# Changing a minibinder against a DUF3168 domain-containing protein

The target is a DUF3168 domain-containing protein: MIGDVELTTILCSEIGALEGRQWGGAGTYPESVVGVFYGRIESSPDRAVGVAVYDTADDARDYVRARRVQVRSRGARDDPAGADALADEHVPLLVGLSRHRGLLHVEWLSSARLGADDNGREERTDNFLITLDNEEAS

The starting binder is: HRFRPLLRDRRPVRVRVRNSYGSTHILDVYAIVLDRETGIVLLEDEQGNVIPLVDSPPDVEILSQ

Backbone model:
Amino acid sequence: MIGDVELTTILCSEIGALEGRQWGGAGTYPESVVGVFYGRIESSPDRAVGVAVYDTADDARDYVRARRVQVRSRGARDDPAGADALADEHVPLLVGLSRHRGLLHVEWLSSARLGADDNGREERTDNFLITLDNEEAS
Amino acid sequence: HRFRPLLRDRRPVRVRVRNSYGSTHILDVYAIVLDRETGIVLLEDEQGNVIPLVDSPPDVEILSQ
Repeated sequence: MIGDVELTTILCSEIGALEGRQWGGAGTYPESVVGVFYGRIESSPDRAVGVAVYDTADDARDYVRARRVQVRSRGARDDPAGADALADEHVPLLVGLSRHRGLLHVEWLSSARLGADDNGREERTDNFLITLDNEEAS
Repeated sequence: HRFRPLLRDRRPVRVRVRNSYGSTHILDVYAIVLDRETGIVLLEDEQGNVIPLVDSPPDVEILSQ
């Protein structure tokens, strides 16, 4: 049975394994990589991905647990496609985790683009519903 | 009920959203909704996309009139 910390860590680890990305848990990364963060992203590096569980509603049918997860992507400065380019890589990766690592299903629900921040870095969110095995008292 | 509208307007409302790292985004939204079960604020943009603001507490400032 996977808790929120473990789920978040699994997703960060998978995203961080993509070329040019780094997941280390400490949250300090060189500017040359895409930094992967548990939860909130930091001011640097410019290119960043954050993973947060924000809703932990269980299915009423005792056998299935569901989690809503937001993946936030921030691109390089003055790069209009920067956030989309990151998401193009990790969105299919996460959807492909269905029936792996204890995840029954990963469903992409939606995306939203936040536009550029104060530093000209595009930001995008992608929201997922992730279904886990619910350990039934059997 | 679970979702409480804090703002809904037929015209877009301009808001500033401050991230946990201090940077801001300016968005035009038609709704600001509170999810009472999670405490998360949801924005609805002009395309109908729902944007959960998972930073806590949410930092949203209304800029239009």

Every structure and outcome here is a prediction, and none comes from measurement.

## R2K and S56T

Binder Arg2 forms a salt bridge with target Asp55, while binder Ser56 has no lasting partner. What do R2K and S56T do in these loops?

Computed binding stays about level, so the starting design remains the current lead. Lys2 loses the bridge and the Thr56 backbone hydrogen-bonds to target Arg40, possibly an even trade.

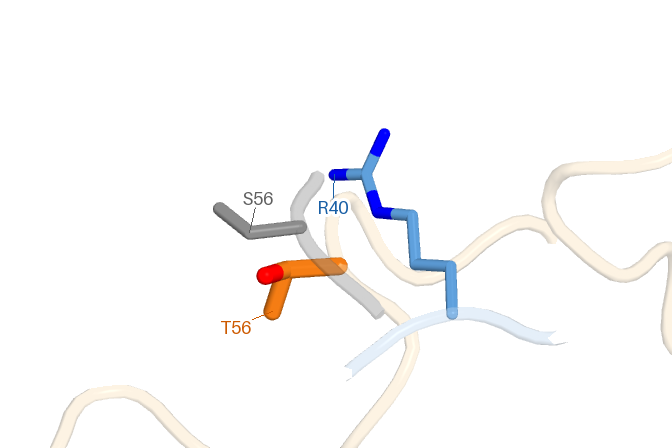
S56T beside target Arg40, with the old side chain gray, the new one orange and the target blue. In every panel, a dashed line is a polar contact in that particular model; some don't hold up in repeat predictions, and the text doesn't count them.

## L27I

Binder Leu27, in strand 3, rests against target Leu114. Does moving its branch point with L27I matter?

There is little difference in computed binding, and the change is not kept. Isoleucine makes the same hydrophobic contact.

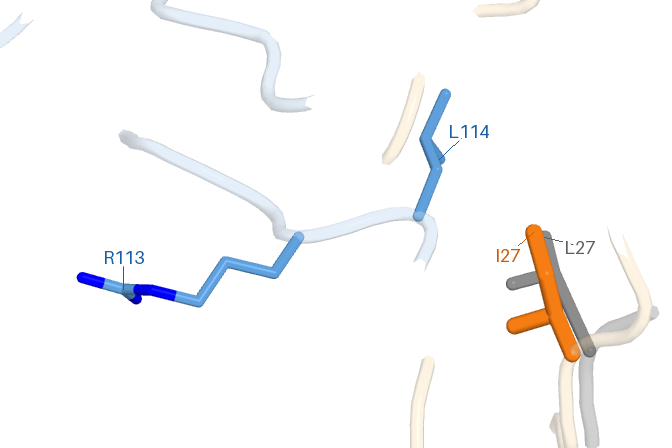
L27I near target Arg113 and Leu114.

## R2P and L27H

What if R2P removes the binder's bridge to target Asp55 while L27H replaces the leucine touching target Leu114?

Computed binding goes down, and both are dropped. The binder cannot be placed reliably, so no contacts show which change is responsible.

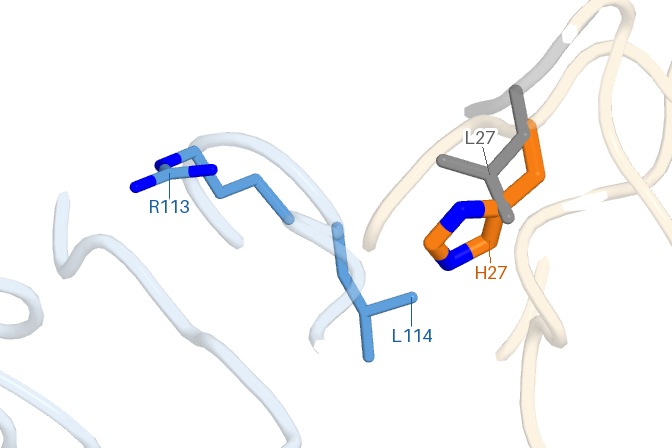
L27H overlaid on the earlier pose, near target Arg113 and Leu114.

## I40V

In strand 4, binder Ile40 lies against target Tyr54. Can it spare the carbon that I40V removes?

Computed binding holds roughly steady, and the current lead stays. Valine still reaches the tyrosine, which probably suffices.

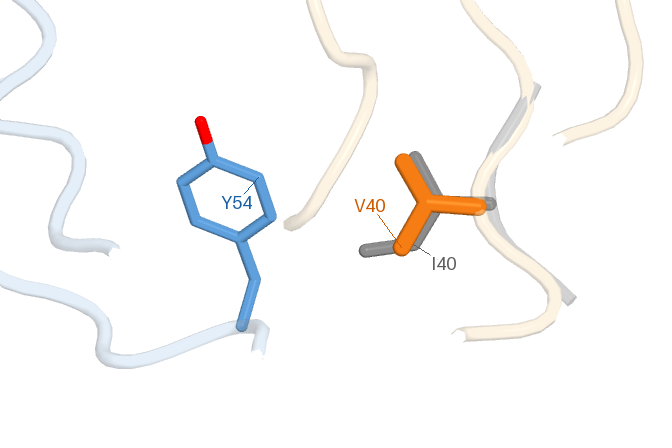
I40V beside target Tyr54.

## Y21D and I62V

The binder's loop residue Tyr21 touches target Ile41, Glu42, Ser43 and Arg74 and hydrogen-bonds to Glu123. Binder Ile62, in strand 6, has no regular target contact. How does a candidate with Y21D and I62V fare?

Computed binding goes up sharply, making this the current lead. Asp21 stays against target Glu42 and Ser43 and forms salt bridges with Arg74 and Arg121. Pairing a carboxylate with these arginines is the likeliest explanation, although neither change is tested alone.

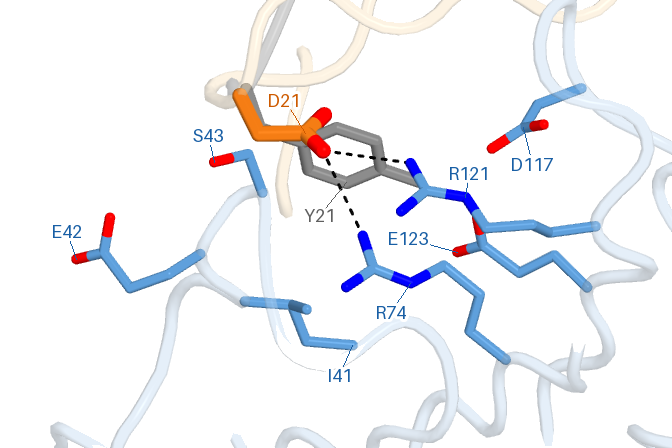
Y21D among target Glu42, Ser43, Arg74 and Arg121.

## L27I with Asp21 present

Binder Leu27 still meets target Leu114. What does L27I do in this background?

Computed binding goes down steeply, so leucine stays. No dependable pose emerges, leaving it unexplained why a previously harmless change now hurts.

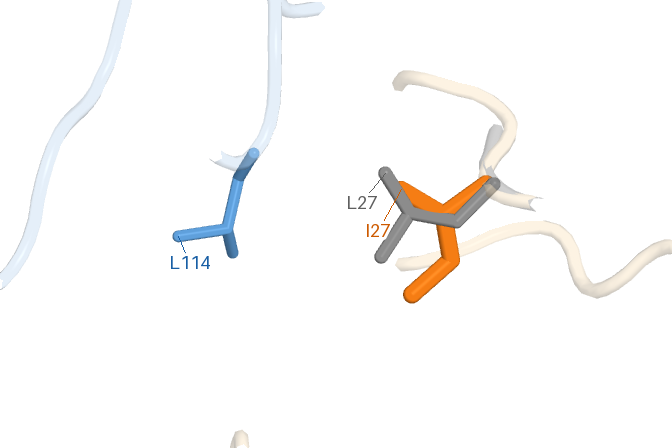
L27I overlaid on the earlier pose, beside target Leu114.

## H25F

Binder His25, in strand 3, touches target Leu114, Asp117 and Glu123, and hydrogen-bonds to Glu123 and the backbone of Leu114 and Gly115. What follows when H25F makes its ring nonpolar?

The candidate is rejected, as computed binding goes far down. Its placement is uncertain, but this version of the binder may depend on hydrogen bonds that phenylalanine cannot make.

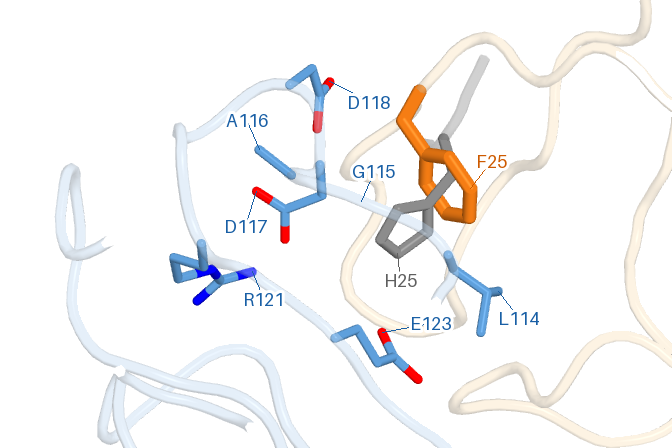
H25F overlaid on the earlier pose, near target Leu114, Gly115, Asp117 and Glu123.

## S23Q and D55S

Binder Ser23, in strand 3, touches target Asp117, and the binder's loop residue Asp55 forms a salt bridge with target Arg72. What do S23Q and D55S bring?

Computed binding goes down heavily, and neither is kept. Without a trustworthy pose, extra bulk at 23 and lost charge at 55 are both possible causes.

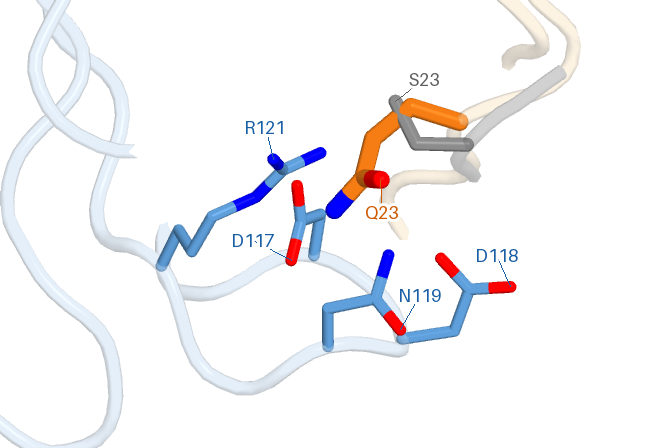
S23Q overlaid on the earlier pose, near target Asp117, Asp118, Asn119 and Arg121.

## P52V

In strand 5, binder Pro52 touches target Asn127, and its backbone hydrogen-bonds to target Gln70. What happens with P52V?

Computed binding goes up by a wide margin, and P52V joins Y21D and I62V in the current lead. Val52 lies against target Leu114, while the backbones of binder Ile51 and Leu53 bond to target Gln70. Binder Asn19, Ser23 and Thr24 gain hydrogen bonds to target Arg72, Asp117 and Asp118, respectively, though some packing on target Tyr54 and Asp55 is lost. Valine suits strands and has the backbone NH that proline lacks, which may let this strand settle differently.

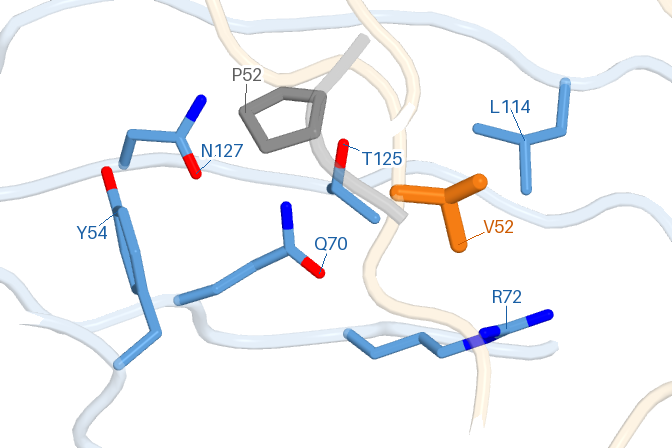
P52V among target Tyr54, Gln70, Leu114 and Asn127.

## I51Y

Binder Ile51 sits against target Ala112 and Leu114, with its backbone bonded to target Gln70 and Thr125. How does the larger side chain of I51Y fare?

Computed binding goes down sharply, so isoleucine stays. Tyr51 keeps the packing but loses those hydrogen bonds, and binder Val52 leaves target Leu114. The ring probably pushes the strand out of position.

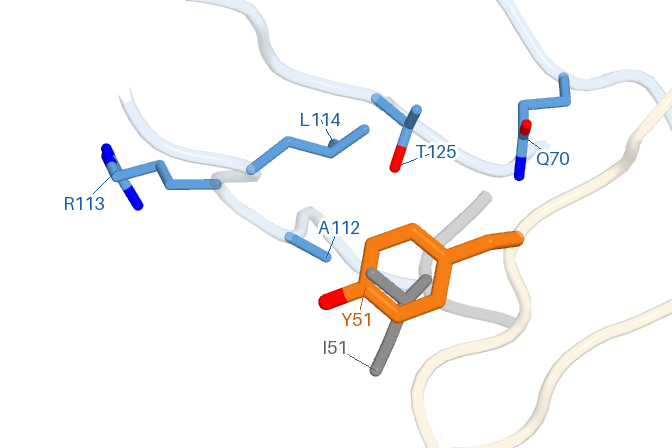
I51Y near target Gln70, Ala112, Leu114 and Thr125.

## L53A

Further along strand 5, binder Leu53 contacts target Tyr54 and Gln70. What does shortening it with L53A do?

Computed binding goes a long way down, and the change is discarded. Ala53 retains the tyrosine contact and the backbone bond to Gln70, but no longer packs against that glutamine. Binder Val52 also loses target Leu114, suggesting that leucine's bulk helps seat the strand.

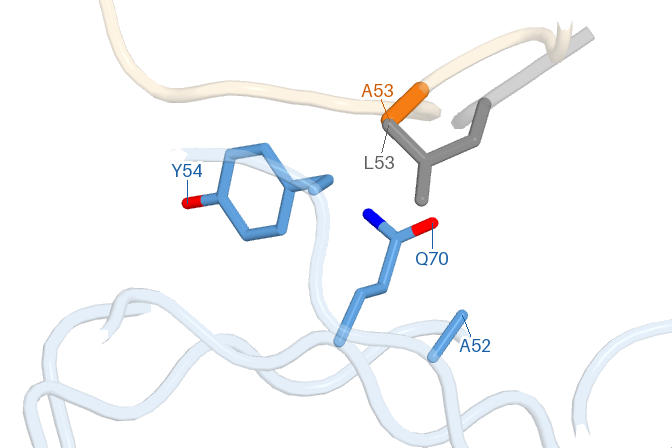
L53A near target Ala52, Tyr54 and Gln70.

## H25F and L27I

Binder His25 now hydrogen-bonds to the backbone of target Gly115 and Asp117 and, like binder Leu27, touches target Leu114. What happens when H25F and L27I come together?

Computed binding is about unchanged, and the current lead stands. Both new residues reach Leu114, though the histidine's hydrogen bonds are gone. Each change is costly just before P52V, so the resettled strand 5 may make strand 3 more forgiving.

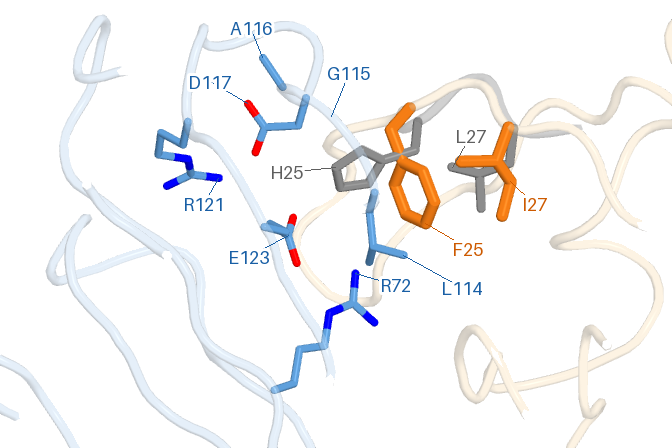
H25F and L27I near target Leu114, Gly115 and Asp117.

## L27A and D55G

Binder Leu27 touches target Leu114, and binder Asp55 now forms a salt bridge with target Arg40. What comes of trimming both with L27A and D55G?

Computed binding hardly moves, and neither is adopted. Both positions lose their contacts, but binder Arg2 gains target Asp55 and binder Phe3 gains target Thr56 and Ala57, perhaps compensating.

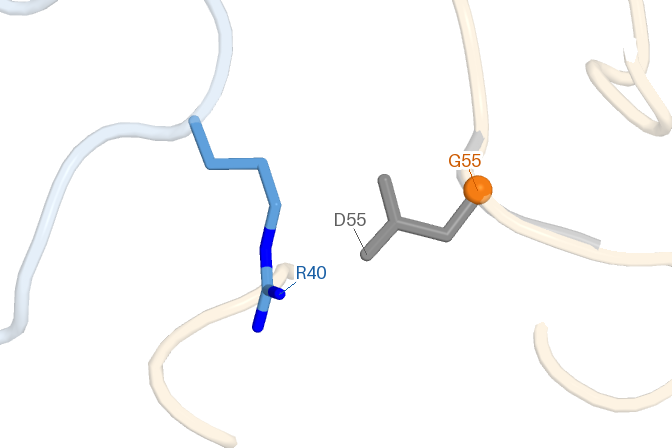
D55G beside target Arg40.

## D21N and N49H

Binder Asp21 pairs with target Arg74 and Arg121, while the binder's loop residue Asn49 touches target Ser110. Where do D21N and N49H take the design?

They leave computed binding much the same and are not retained. His49 still meets Ser110. Asn21 gives up the salt bridges but hydrogen-bonds to the backbone of target Ile41, so charge at 21 appears replaceable in this candidate.

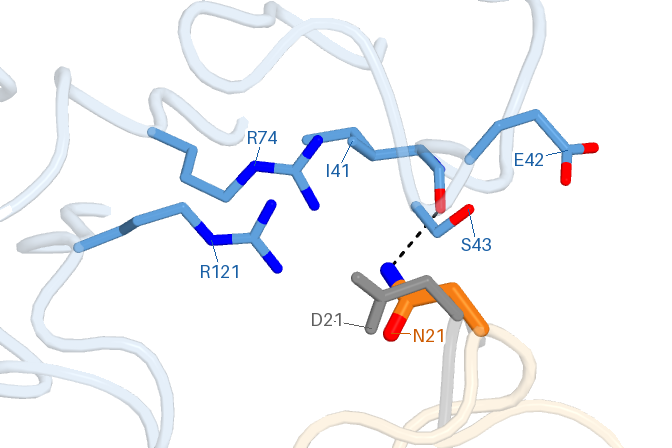
D21N near target Ile41, Arg74 and Arg121.

## F3W and L53E

Binder Phe3, in strand 1, lies on target Asp55, and binder Leu53 on target Tyr54 and Gln70. What is the effect of F3W with L53E?

Computed binding goes down greatly, and both are dropped. No reliable pose results. A charge replacing leucine's hydrophobic contact is a plausible cause, consistent with L53A, but tryptophan may contribute.

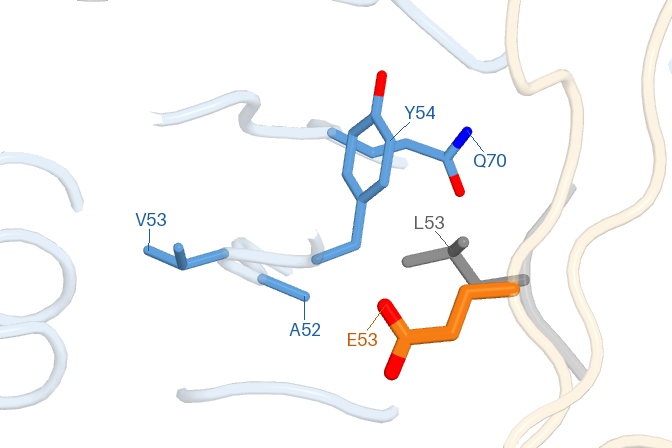
L53E near target Ala52, Val53, Tyr54 and Gln70.

## R2K

Binder Arg2 now only grazes target Tyr54, Asp55 and Thr56. Does R2K alone make a difference?

Computed binding remains about level, and arginine stays. Lys2 finds no lasting partner, but there is apparently little to lose.

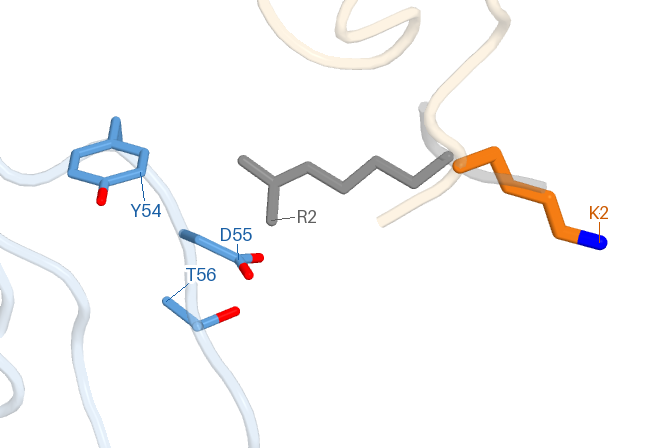
R2K near target Tyr54, Asp55 and Thr56.

## R2M and I51Q

What if R2M replaces that lightly engaged arginine while I51Q replaces the binder's isoleucine against target Ala112 and Leu114?

Computed binding goes down, so the current lead stays. Met2 makes no stable contact, and Gln51 keeps the backbone bonds and Ala112 but loses Leu114. A polar amide probably suits this hydrophobic patch less well, although its effect is not isolated.

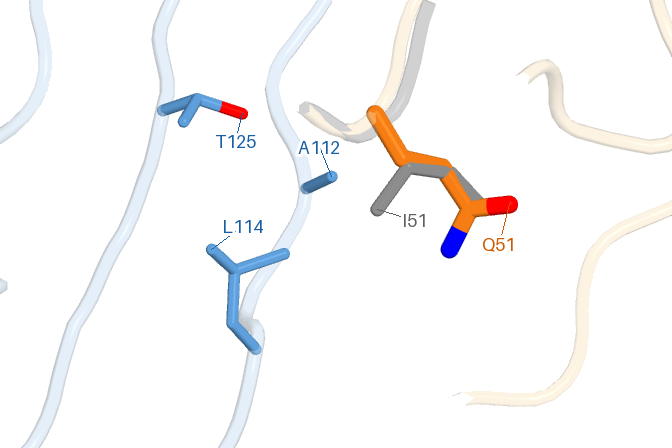
I51Q near target Ala112, Leu114 and Thr125.

## F3Y and D21E

Binder Phe3 touches target Asp55, and binder Asp21 bridges target Arg74 and Arg121. What does enlarging both with F3Y and D21E do?

Computed binding shows no real shift, and neither is carried forward. Tyr3 also reaches target Thr56 and Ala57. Glu21 preserves the bridges but approaches the like charge of target Asp117, which may offset any gain.

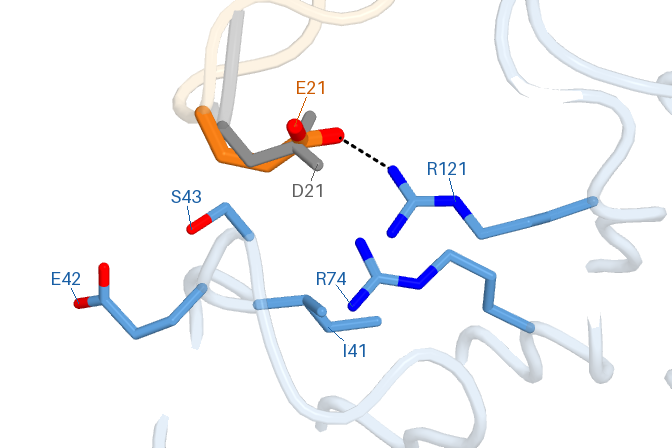
D21E near target Glu42, Ser43, Arg74 and Arg121.

## L27H and I51V

Binder Leu27 and Ile51 both lean on target Leu114. How does the design respond to L27H with I51V?

Computed binding goes down steeply, and the candidate is rejected. His27 still touches Leu114, but Val51 loses it, along with its backbone bond to target Gln70, which binder Val50 takes up. A displaced strand 5 could explain this, though the polar histidine may share responsibility.

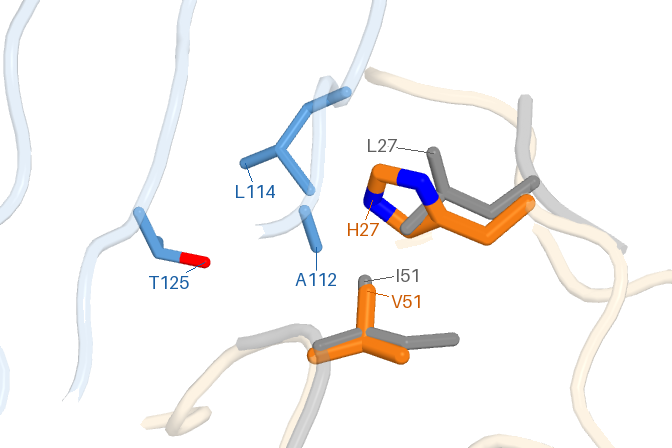
I51V and L27H near target Ala112, Leu114 and Thr125.

## The design with Y21D, P52V and I62V

The best design overall has a confidently modelled interface and computed binding far above the start: HRFRPLLRDRRPVRVRVRNSDGSTHILDVYAIVLDRETGIVLLEDEQGNVIVLVDSPPDVEVLSQ

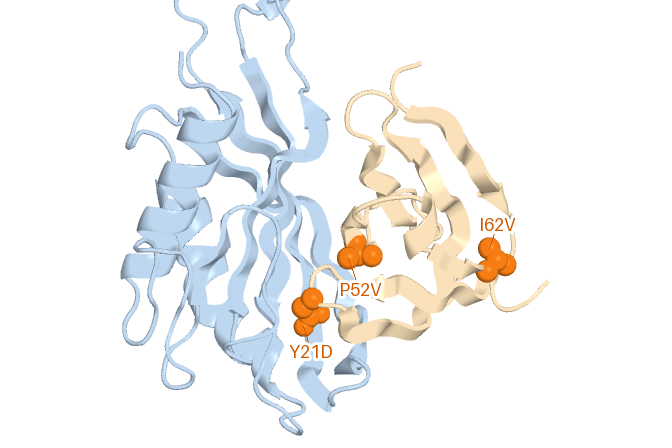
The whole complex, with the target pale blue, the binder pale orange and the changed side chains as orange spheres.

## What this target wants from a binder

The predictions favor a hydrophobic stretch of Ile51, Val52 and Leu53 on the binder, covering target Ala112, Leu114 and Tyr54 while its backbone bonds to target Gln70 and Thr125. They disfavor tyrosine at 51, proline at 52 and alanine at 53. Glutamine or valine at 51 and glutamate at 53 also look risky, though each appears only alongside another change.

At binder position 21, they favor aspartate facing target Arg74 and Arg121, with candidates carrying asparagine or glutamate doing about as well. Binder His25 and Leu27 are the safer choices near target Leu114, since tolerance for replacements depends on the rest of the design, and both candidates with histidine at 27 lose computed binding.